A surface that mixes basic, acidic and nonpolar side chains poses a problem of matching, since a group that suits one residue may sit poorly beside the next. Here an antibody Fv faces such a site on a putative quinol monooxygenase from Plasticicumulans sp. All structures and changes in binding are computed, not measured.

Target: MLTVIARIEARPEFAACLKQAMLALLAPTRAEPGCLAYELLESSDDPALIFFHERWADRDALEAHWQSAHLLAYRDATKGWIDRRELTVLRPVEP

Starting Fv: VH: DVQLQESGPSLVKPSQTLSLTCSVTGDSVSSNAWSWIRKFPGNRLEYMGYVYSKGSTEYNPSLKSRISITRDTSKNQYYLDLNSVTTEDTATYYCANITLDYWGQGTLVTVSA VL: DIVLTQSPATLSVTPGNSVSLSCRASQSVFDYLHWYQQKSHESPRLLIKYAKTLQSGIPSRFSGSGSGTDFTLSINSVETEDFGMYFCQQDFREIDTFGGGTKLEIK

Folding the sequences together gives this model.
């Protein structure tokens, strides 16, 4: 099981349209094999600071997501709307 | 079917402004984002900058003080202005869409006294 | 600045043999790594997007692999039309950057 936290800083003039494009990812991503959770979150203080909080069954499911038609189309449509992105792939700490 | 074509002078003198035009067909300049890229002698590629669908720009920091990318939506064109050129600006200049899957044919600009 | 380092700078190959071209990023770009071919007197041609996605019209002998910092373009059974320059490019962070290129030439 993997957790992904994606921190995305939108260019301010594109924050609204970026969020609309991100919202459109939710249903098709949640339908993917191995998607356990897929949440879109925004900062309560900064409308241009947006997060994905995701859980995936394994690395194969996550990599299939990265090659999915809906994500590839999203990446192309939103190129240039994002100032900075940080993406962290995490696993549970084992006792 | 998107097509891009560069036009402008092939020879520019040092200290002058290099000005190029990209003519776009098959898409609207105002509905997408558009780029300028150059290739130096020796095959090094440099991404110069782009203009977004809403008109704002992003420039390579190495060029920031000298570069301007503008557009004319009525002519469906966008432009490169590079100020204060030197011989090191000699390159083939390309226009392209922001995702770099459509490129112009390129135009060689030589900066020489 | 994300620096992309391509190796080797020149690769000599006999047609029919297979090759692999390397691109290494100075920091993770995840799979935001793309491959281009440029033949003499032509514009760059997009081969592979997002490390692995072969573009329409590109022969299936081309394939891409890798993620993070280490990427490979593979050409299975090189044909004479494949000789030229190959570039990687990233668009994960900051302004896009290109690798220095690999020249694929006939042995």
């Amino acid at each position: 099981m993997l957790t992904v936290i994606a921190r995305i800083e939108a260019r301010p003039e594109f924050a609204a349209c970026l969020k609309q494009a991100m919202l459109a990812l939710l249903a098709p991503t949640r339908a993917e094999p191995g998607c356990l959770a897929y949440e879109l979150l925004e900062s309560s203080d900064d409308p241009a600071l947006i997060f994905f909080h995701e859980r995936w069954a394994d690395r194969d499911a996550l990599e299939a997501h990265w090659q999915s038609a809906h994500l590839l189309a999203y990446r192309d449509a939103t190129k240039g709307w994002i100032d900075r992105r940080e993406l962290t792939v995490l696993r549970p700490v084992e006792p | 079917d998107v097509q891009l074509q560069e036009s402008g002078p092939s020879l520019v003198k040092p200290s002058q402004t290099l000005s190029l035009t990209c003519s776009v067909t098959g898409d609207s300049v105002s509905s997408n984002a558009w780029s300028w890229i150059r290739k130096f002698p020796g095959n090094r590629l440099e991404y110069m900058g782009y203009v977004y669908s809403k008109g704002s720009t992003e420039y390579n920091p190495s060029l920031k003080s000298r570069i301007s990318i503008t557009r004319d939506t009525s002519k469906n064109q966008y432009y490169l202005d590079l100020n204060s050129v030197t011989t090191e600006d000699t390159a083939t200049y390309y226009c392209a869409n922001i995702t770099l899957d459509y490129w112009g044919q390129g135009t060689l600009v030589t900066v020489s006294a | 600045d994300i620096v992309l380092t391509q190796s080797p700078a020149t690769l000599s190959v006999t047609p029919g043999n297979s090759v692999s071209l390397s691109c290494r990023a100075s920091q993770s770009v995840f799979d935001y790594l793309h491959w281009y071919q440029q033949k003499s007197h032509e514009s760059p041609r997009l081969l592979i997007k997002y490390a692995k996605t072969l573009q329409s019209g590109i022969p299936s002998r081309f394939s891409g692999s890798g993620s993070g910092t280490d990427f490979t373009l593979s050409i299975n059974s090189v044909e004479t039309e494949d000789f030229g320059m190959y570039f990687c490019q990233q668009d994960f962070r900051e302004i896009d950057t290109f690798g220095g290129g690999t020249k694929l030439e006939i042995k």

Numbering is sequential along each chain. Antibody residues are marked VH or VL, and unmarked residues belong to the target.

## Variant 1: VH E58K

VH E58K reverses the charge of a CDR-H2 glutamate that pairs with Arg11. Predicted affinity turns out higher, and this variant becomes the current lead. The lysine forms a salt bridge with Asp83, while VH Tyr50 and VH Tyr52 gain hydrogen bonds along Lys79 to Trp81. These gains probably outweigh lost contacts with Arg11 and Gln67.

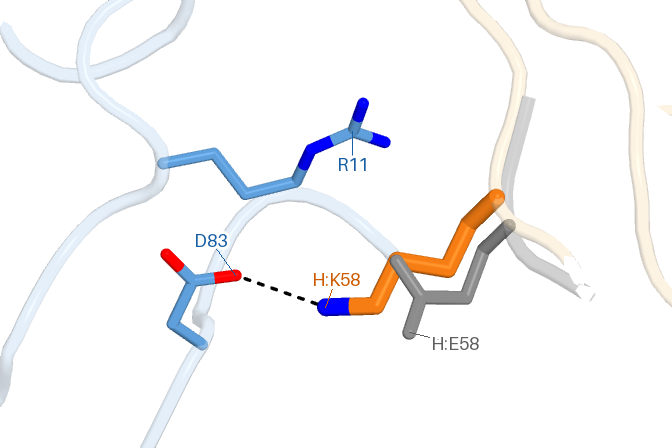
VH E58K beside Arg11 and Asp83, with the old side chain gray, the new one orange and target residues blue. Only one of the repeated predictions is pictured each time, with dashes for its possible hydrogen bonds; only those that persist from model to model count as bonds in the text.

## Variant 2: VL F30W

VL F30W enlarges a CDR-L1 ring that rests against Trp66 and Leu87. Modelled binding is preserved, and the current lead stands. Tryptophan touches the same residues, so its extra surface appears to add little.

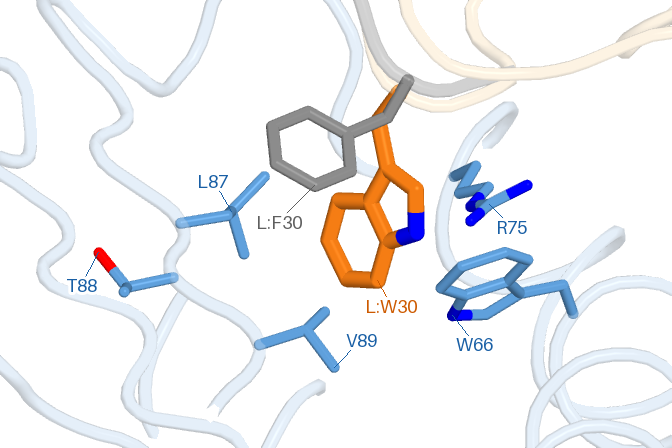
VL F30W with Trp66, Arg75 and Leu87.

## Variant 3: VL K49Y/E94T

VL K49Y/E94T replaces a framework lysine paired with Asp76 and a CDR-L3 glutamate that grazes Gly80 and Ile82. Per the model, the pair greatly lowers affinity, and it is dropped. The tyrosine hydrogen-bonds to Asp76 and lies against Lys79, while the threonine finds no lasting partner. The Fv shifts, losing several CDR-H2 hydrogen bonds. The missing salt bridge is a plausible cause, although neither edit is tested alone.

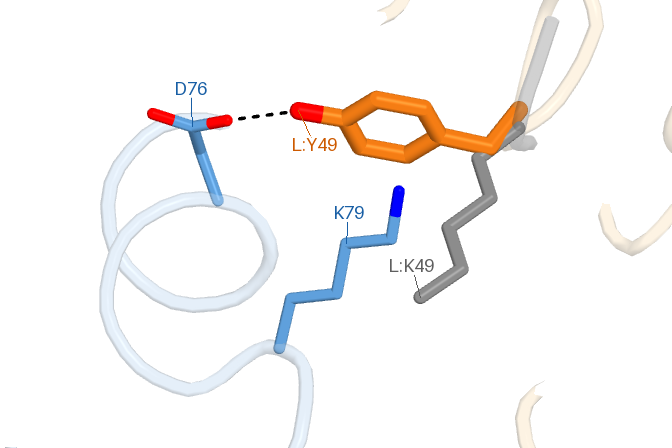
VL K49Y near Asp76 and Lys79, with the old binder superimposed on the new pose.

## Variant 4: VL F92L

VL F92L removes a CDR-L3 ring that lies on Arg85 and Leu87. Incorporating it is expected to reduce affinity, so phenylalanine stays. Leucine keeps the backbone hydrogen bond and packing with Arg85 but misses Leu87, suggesting that it covers this strand less well.

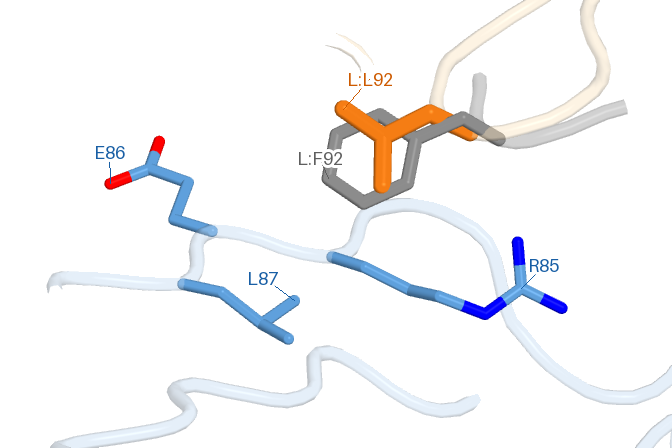
VL F92L against Arg85, Glu86 and Leu87.

## Variant 5: VL F30V

VL F30V shrinks the side chain that contacts Trp66 and Leu87. Computed affinity turns out higher, and the edit joins the current lead. Valine keeps both partners, while VL Asp31 now meets Trp66, VL Phe92 meets Glu86, and VL Ser67 hydrogen-bonds to Arg59. The smaller residue may let its neighbors settle closer.

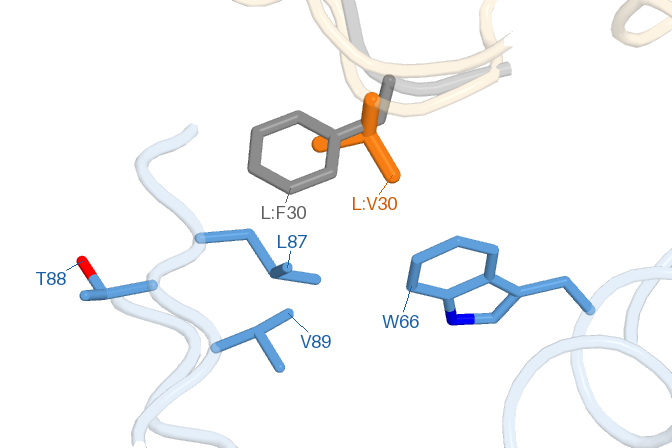
VL F30V with Trp66, Leu87, Thr88 and Val89.

## Variant 6: VL F92R

VL F92R puts a positive charge where phenylalanine spans Arg85, Glu86 and Leu87. Predicted binding is severely impaired, and the edit is discarded. Arginine hydrogen-bonds to the Arg85 backbone but loses the ring's packing, and VL Tyr32 loses its bond to Arg75. A flexible cation is probably a poor cover for an arginine-rich strand.

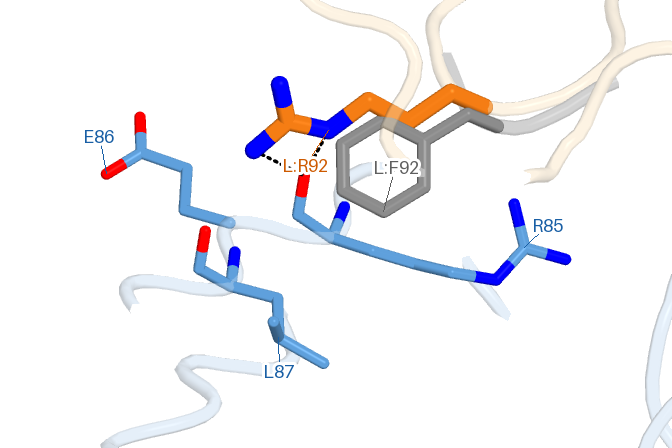
VL F92R against Arg85, Glu86 and Leu87.

## Variant 7: VH K58R/VL R93K

VH K58R/VL R93K changes the lysine paired with Asp83 and an arginine lying near the similarly charged Arg84. Per the model, the pair probably leaves affinity about the same, and it is not adopted. VH Arg58 keeps the salt bridge but presses against Arg11, while VL Lys93 only brushes Arg85. One repulsion may have replaced another.

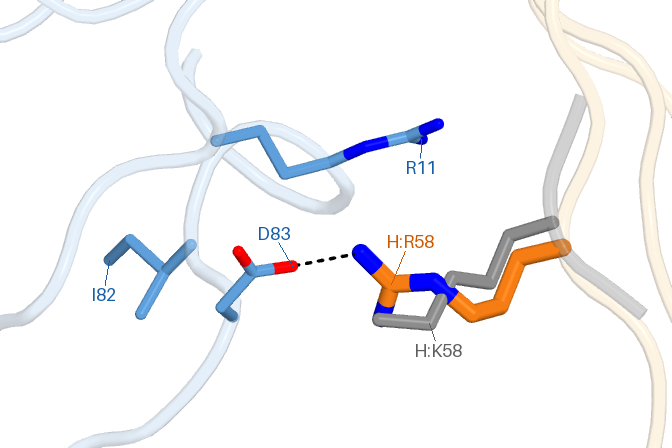
VH K58R with Arg11, Ile82 and Asp83.

## Variant 8: VL K52T

VL K52T replaces a CDR-L2 lysine that forms a salt bridge with Glu63. Incorporating it is predicted to reduce affinity, so lysine is retained. Threonine hydrogen-bonds to Gln67 instead, a neutral contact that apparently does not repay the lost charge pair.

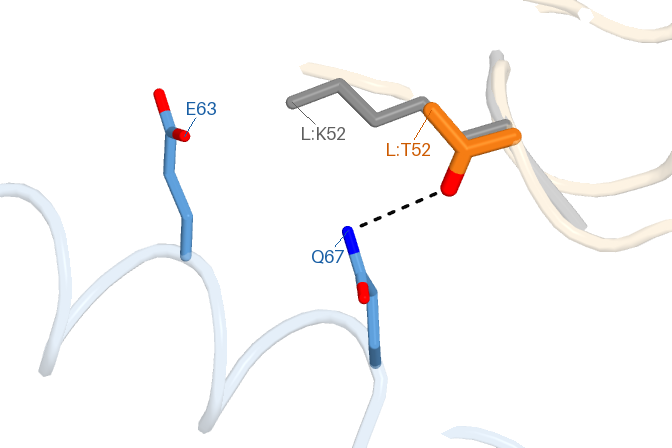
VL K52T near Glu63 and Gln67.

## Variant 9: VL F92E

VL F92E substitutes an acid for the ring covering Arg85 to Leu87. Modelled affinity turns out lower, and the current lead is kept. Glutamate retains only the backbone hydrogen bond to Arg85 and forms no salt bridge, while VL Val30 loses contact with Trp66 and Leu87. Packing seems to matter more here than charge of either sign.

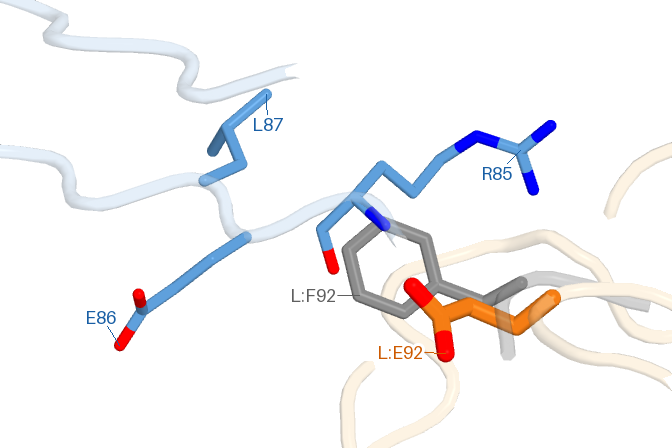
VL F92E against Arg85, Glu86 and Leu87.

## Variant 10: VH Y52F/VL F92H

VH Y52F/VL F92H alters a tyrosine that touches Phe14 and Trp81, hydrogen-bonding to the latter, and the ring over Arg85 to Leu87. Computed binding is impaired, and neither edit is kept. VH Phe52 contacts Phe14, Gly80 and Trp81 without that bond, while VL His92 holds only Arg85. VH Ser56 also loses its bond to Glu13. Reduced strand coverage would fit the earlier variants, but either edit could be responsible.

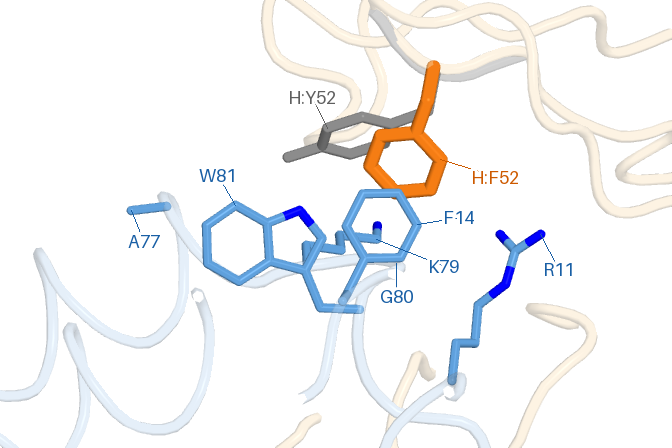
VH Y52F with Phe14, Gly80 and Trp81.

## Variant 11: VL Y32F

VL Y32F removes the hydroxyl from a CDR-L1 tyrosine that hydrogen-bonds to Arg75 and lies against Arg75 and Arg85. Per the model, this lowers affinity, so tyrosine stays. The ring still contacts both arginines, which points to the lost hydrogen bond as the likely cost, despite new polar contacts elsewhere.

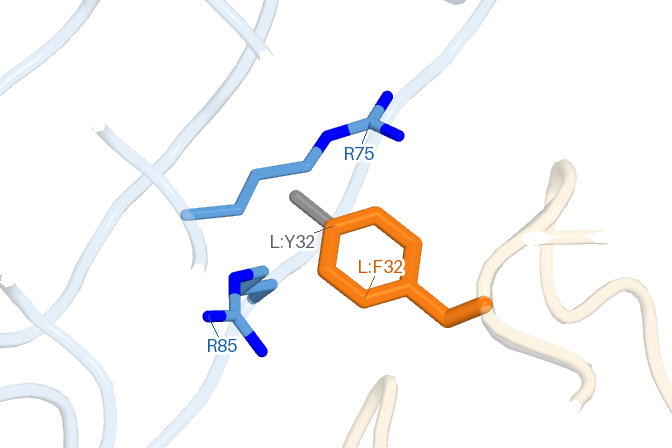
VL Y32F beside Arg75 and Arg85.

## Variant 12: VH Y52T/VL R93G

VH Y52T/VL R93G replaces the tyrosine touching Phe14 and Trp81 and the arginine near Arg84. Incorporating both is expected to boost affinity, and this variant becomes the current lead. VH Thr52 sits against Arg11 and Phe14, and VH Lys54 engages Glu13 and Phe14, although VH Tyr50 loses hydrogen bonds. VL Gly93 has no stable contact. A better CDR-H2 fit, relief of repulsion from Arg84, or both could explain the gain.

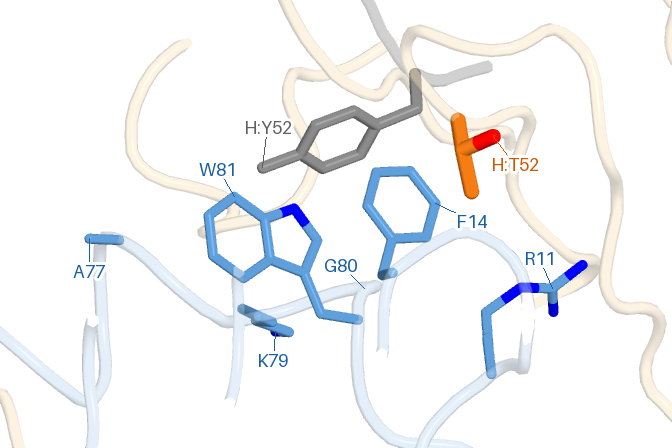
VH Y52T with Arg11, Phe14 and Trp81.

## Variant 13: VL F92Y

VL F92Y adds a hydroxyl to the ring, which now rests on Arg85 and Glu86. Predicted affinity turns out essentially unchanged, and phenylalanine is retained. Tyrosine covers Arg85 and Leu87 and hydrogen-bonds to the Leu87 backbone, while VL Tyr32 loses its bond to Arg75. The ring probably preserves the packing, with the polar changes roughly cancelling.

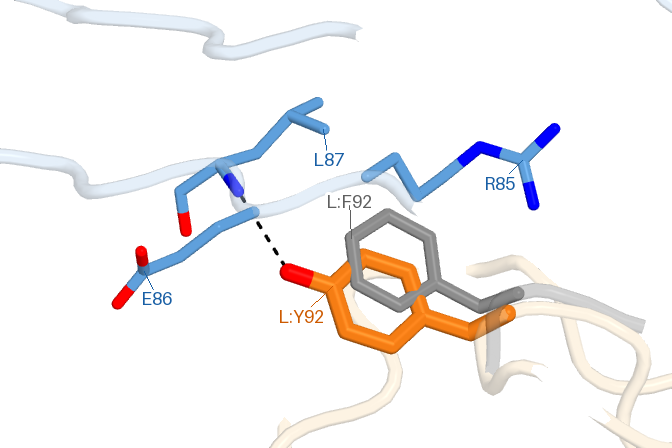
VL F92Y against Arg85, Glu86 and Leu87.

## Variant 14: VL Q55H

VL Q55H changes a CDR-L2 glutamine with no persistent target contact. Modelled binding is preserved, and the edit is not carried forward. Histidine also stays clear of the target, which likely explains the result.

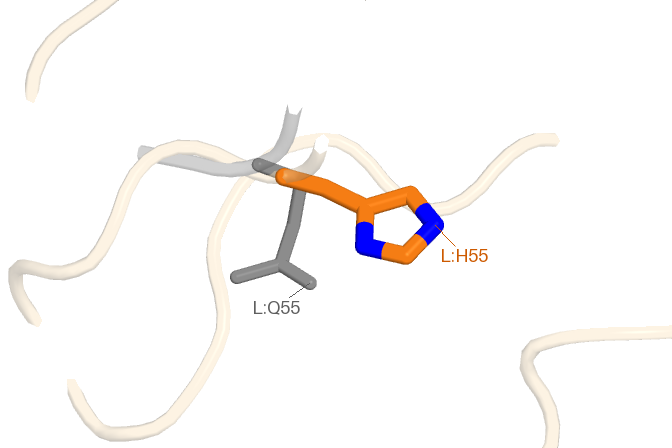
VL Q55H, with no target residue near enough to draw.

## Variant 15: VL F92L/D96T

VL F92L/D96T replaces the ring on Arg85 and Glu86 and an aspartate paired with Lys79. Per the model, the pair sharply lowers affinity, and it is discarded. Leucine touches Arg85 without the backbone hydrogen bond, threonine has no lasting contact, and hydrogen bonds to Glu13, Gln67 and Arg75 disappear. The drop exceeds that for VL F92L alone, suggesting that the salt bridge contributes, though that edit was made on an earlier lead.

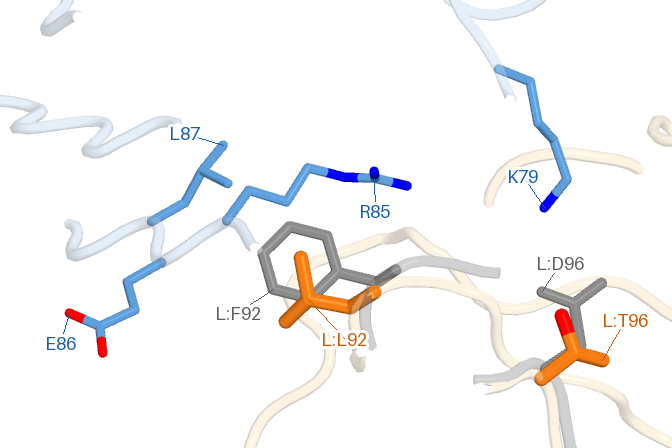
VL F92L/D96T with Lys79, Arg85, Glu86 and Leu87.

## The resulting design

The best design is variant 12, carrying VH Y52T/E58K and VL F30V/R93G. It is predicted to bind far better than the starting Fv, and its interface is modelled with confidence.

Final Fv: VH: DVQLQESGPSLVKPSQTLSLTCSVTGDSVSSNAWSWIRKFPGNRLEYMGYVTSKGSTKYNPSLKSRISITRDTSKNQYYLDLNSVTTEDTATYYCANITLDYWGQGTLVTVSA VL: DIVLTQSPATLSVTPGNSVSLSCRASQSVVDYLHWYQQKSHESPRLLIKYAKTLQSGIPSRFSGSGSGTDFTLSINSVETEDFGMYFCQQDFGEIDTFGGGTKLEIK

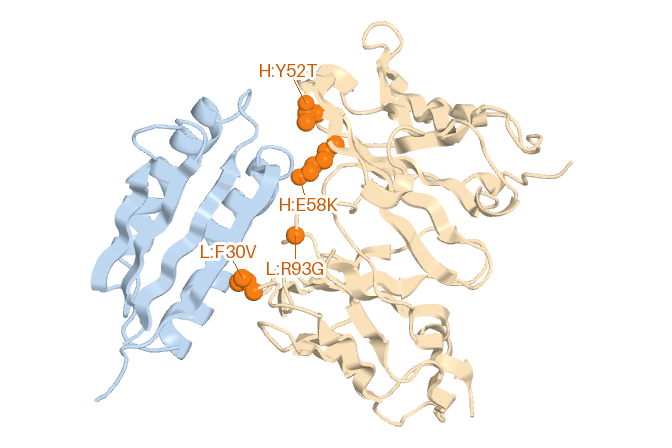
The final complex, with the target pale blue, the Fv pale orange and side chains that differ from the start as orange spheres.

The predictions favor aromatic rings against the target's arginines: phenylalanine or tyrosine at VL 92 over Arg85, and tyrosine at VL 32 with its hydroxyl on Arg75. Beside Trp66 and Leu87, they prefer a compact valine at VL 30 to a large ring.

They also favor locally matched charges, with lysine at VH 58 for Asp83 and lysine at VL 52, although the latter's bridge to Glu63 is absent from the final model. Support for VL Lys49 opposite Asp76, VL Asp96 opposite Lys79, and small residues at VH 52 and VL 93 comes only from paired edits. VL Asp31, VL Tyr50, VL Asp91 and CDR-H3 hold the region from Gln67 to Lys79 but remain untested. Predicted affinity is best served by avoiding leucine or a charged residue at VL 92, loss of the VL Tyr32 hydroxyl, and neutral replacements for the VL residues that form salt bridges.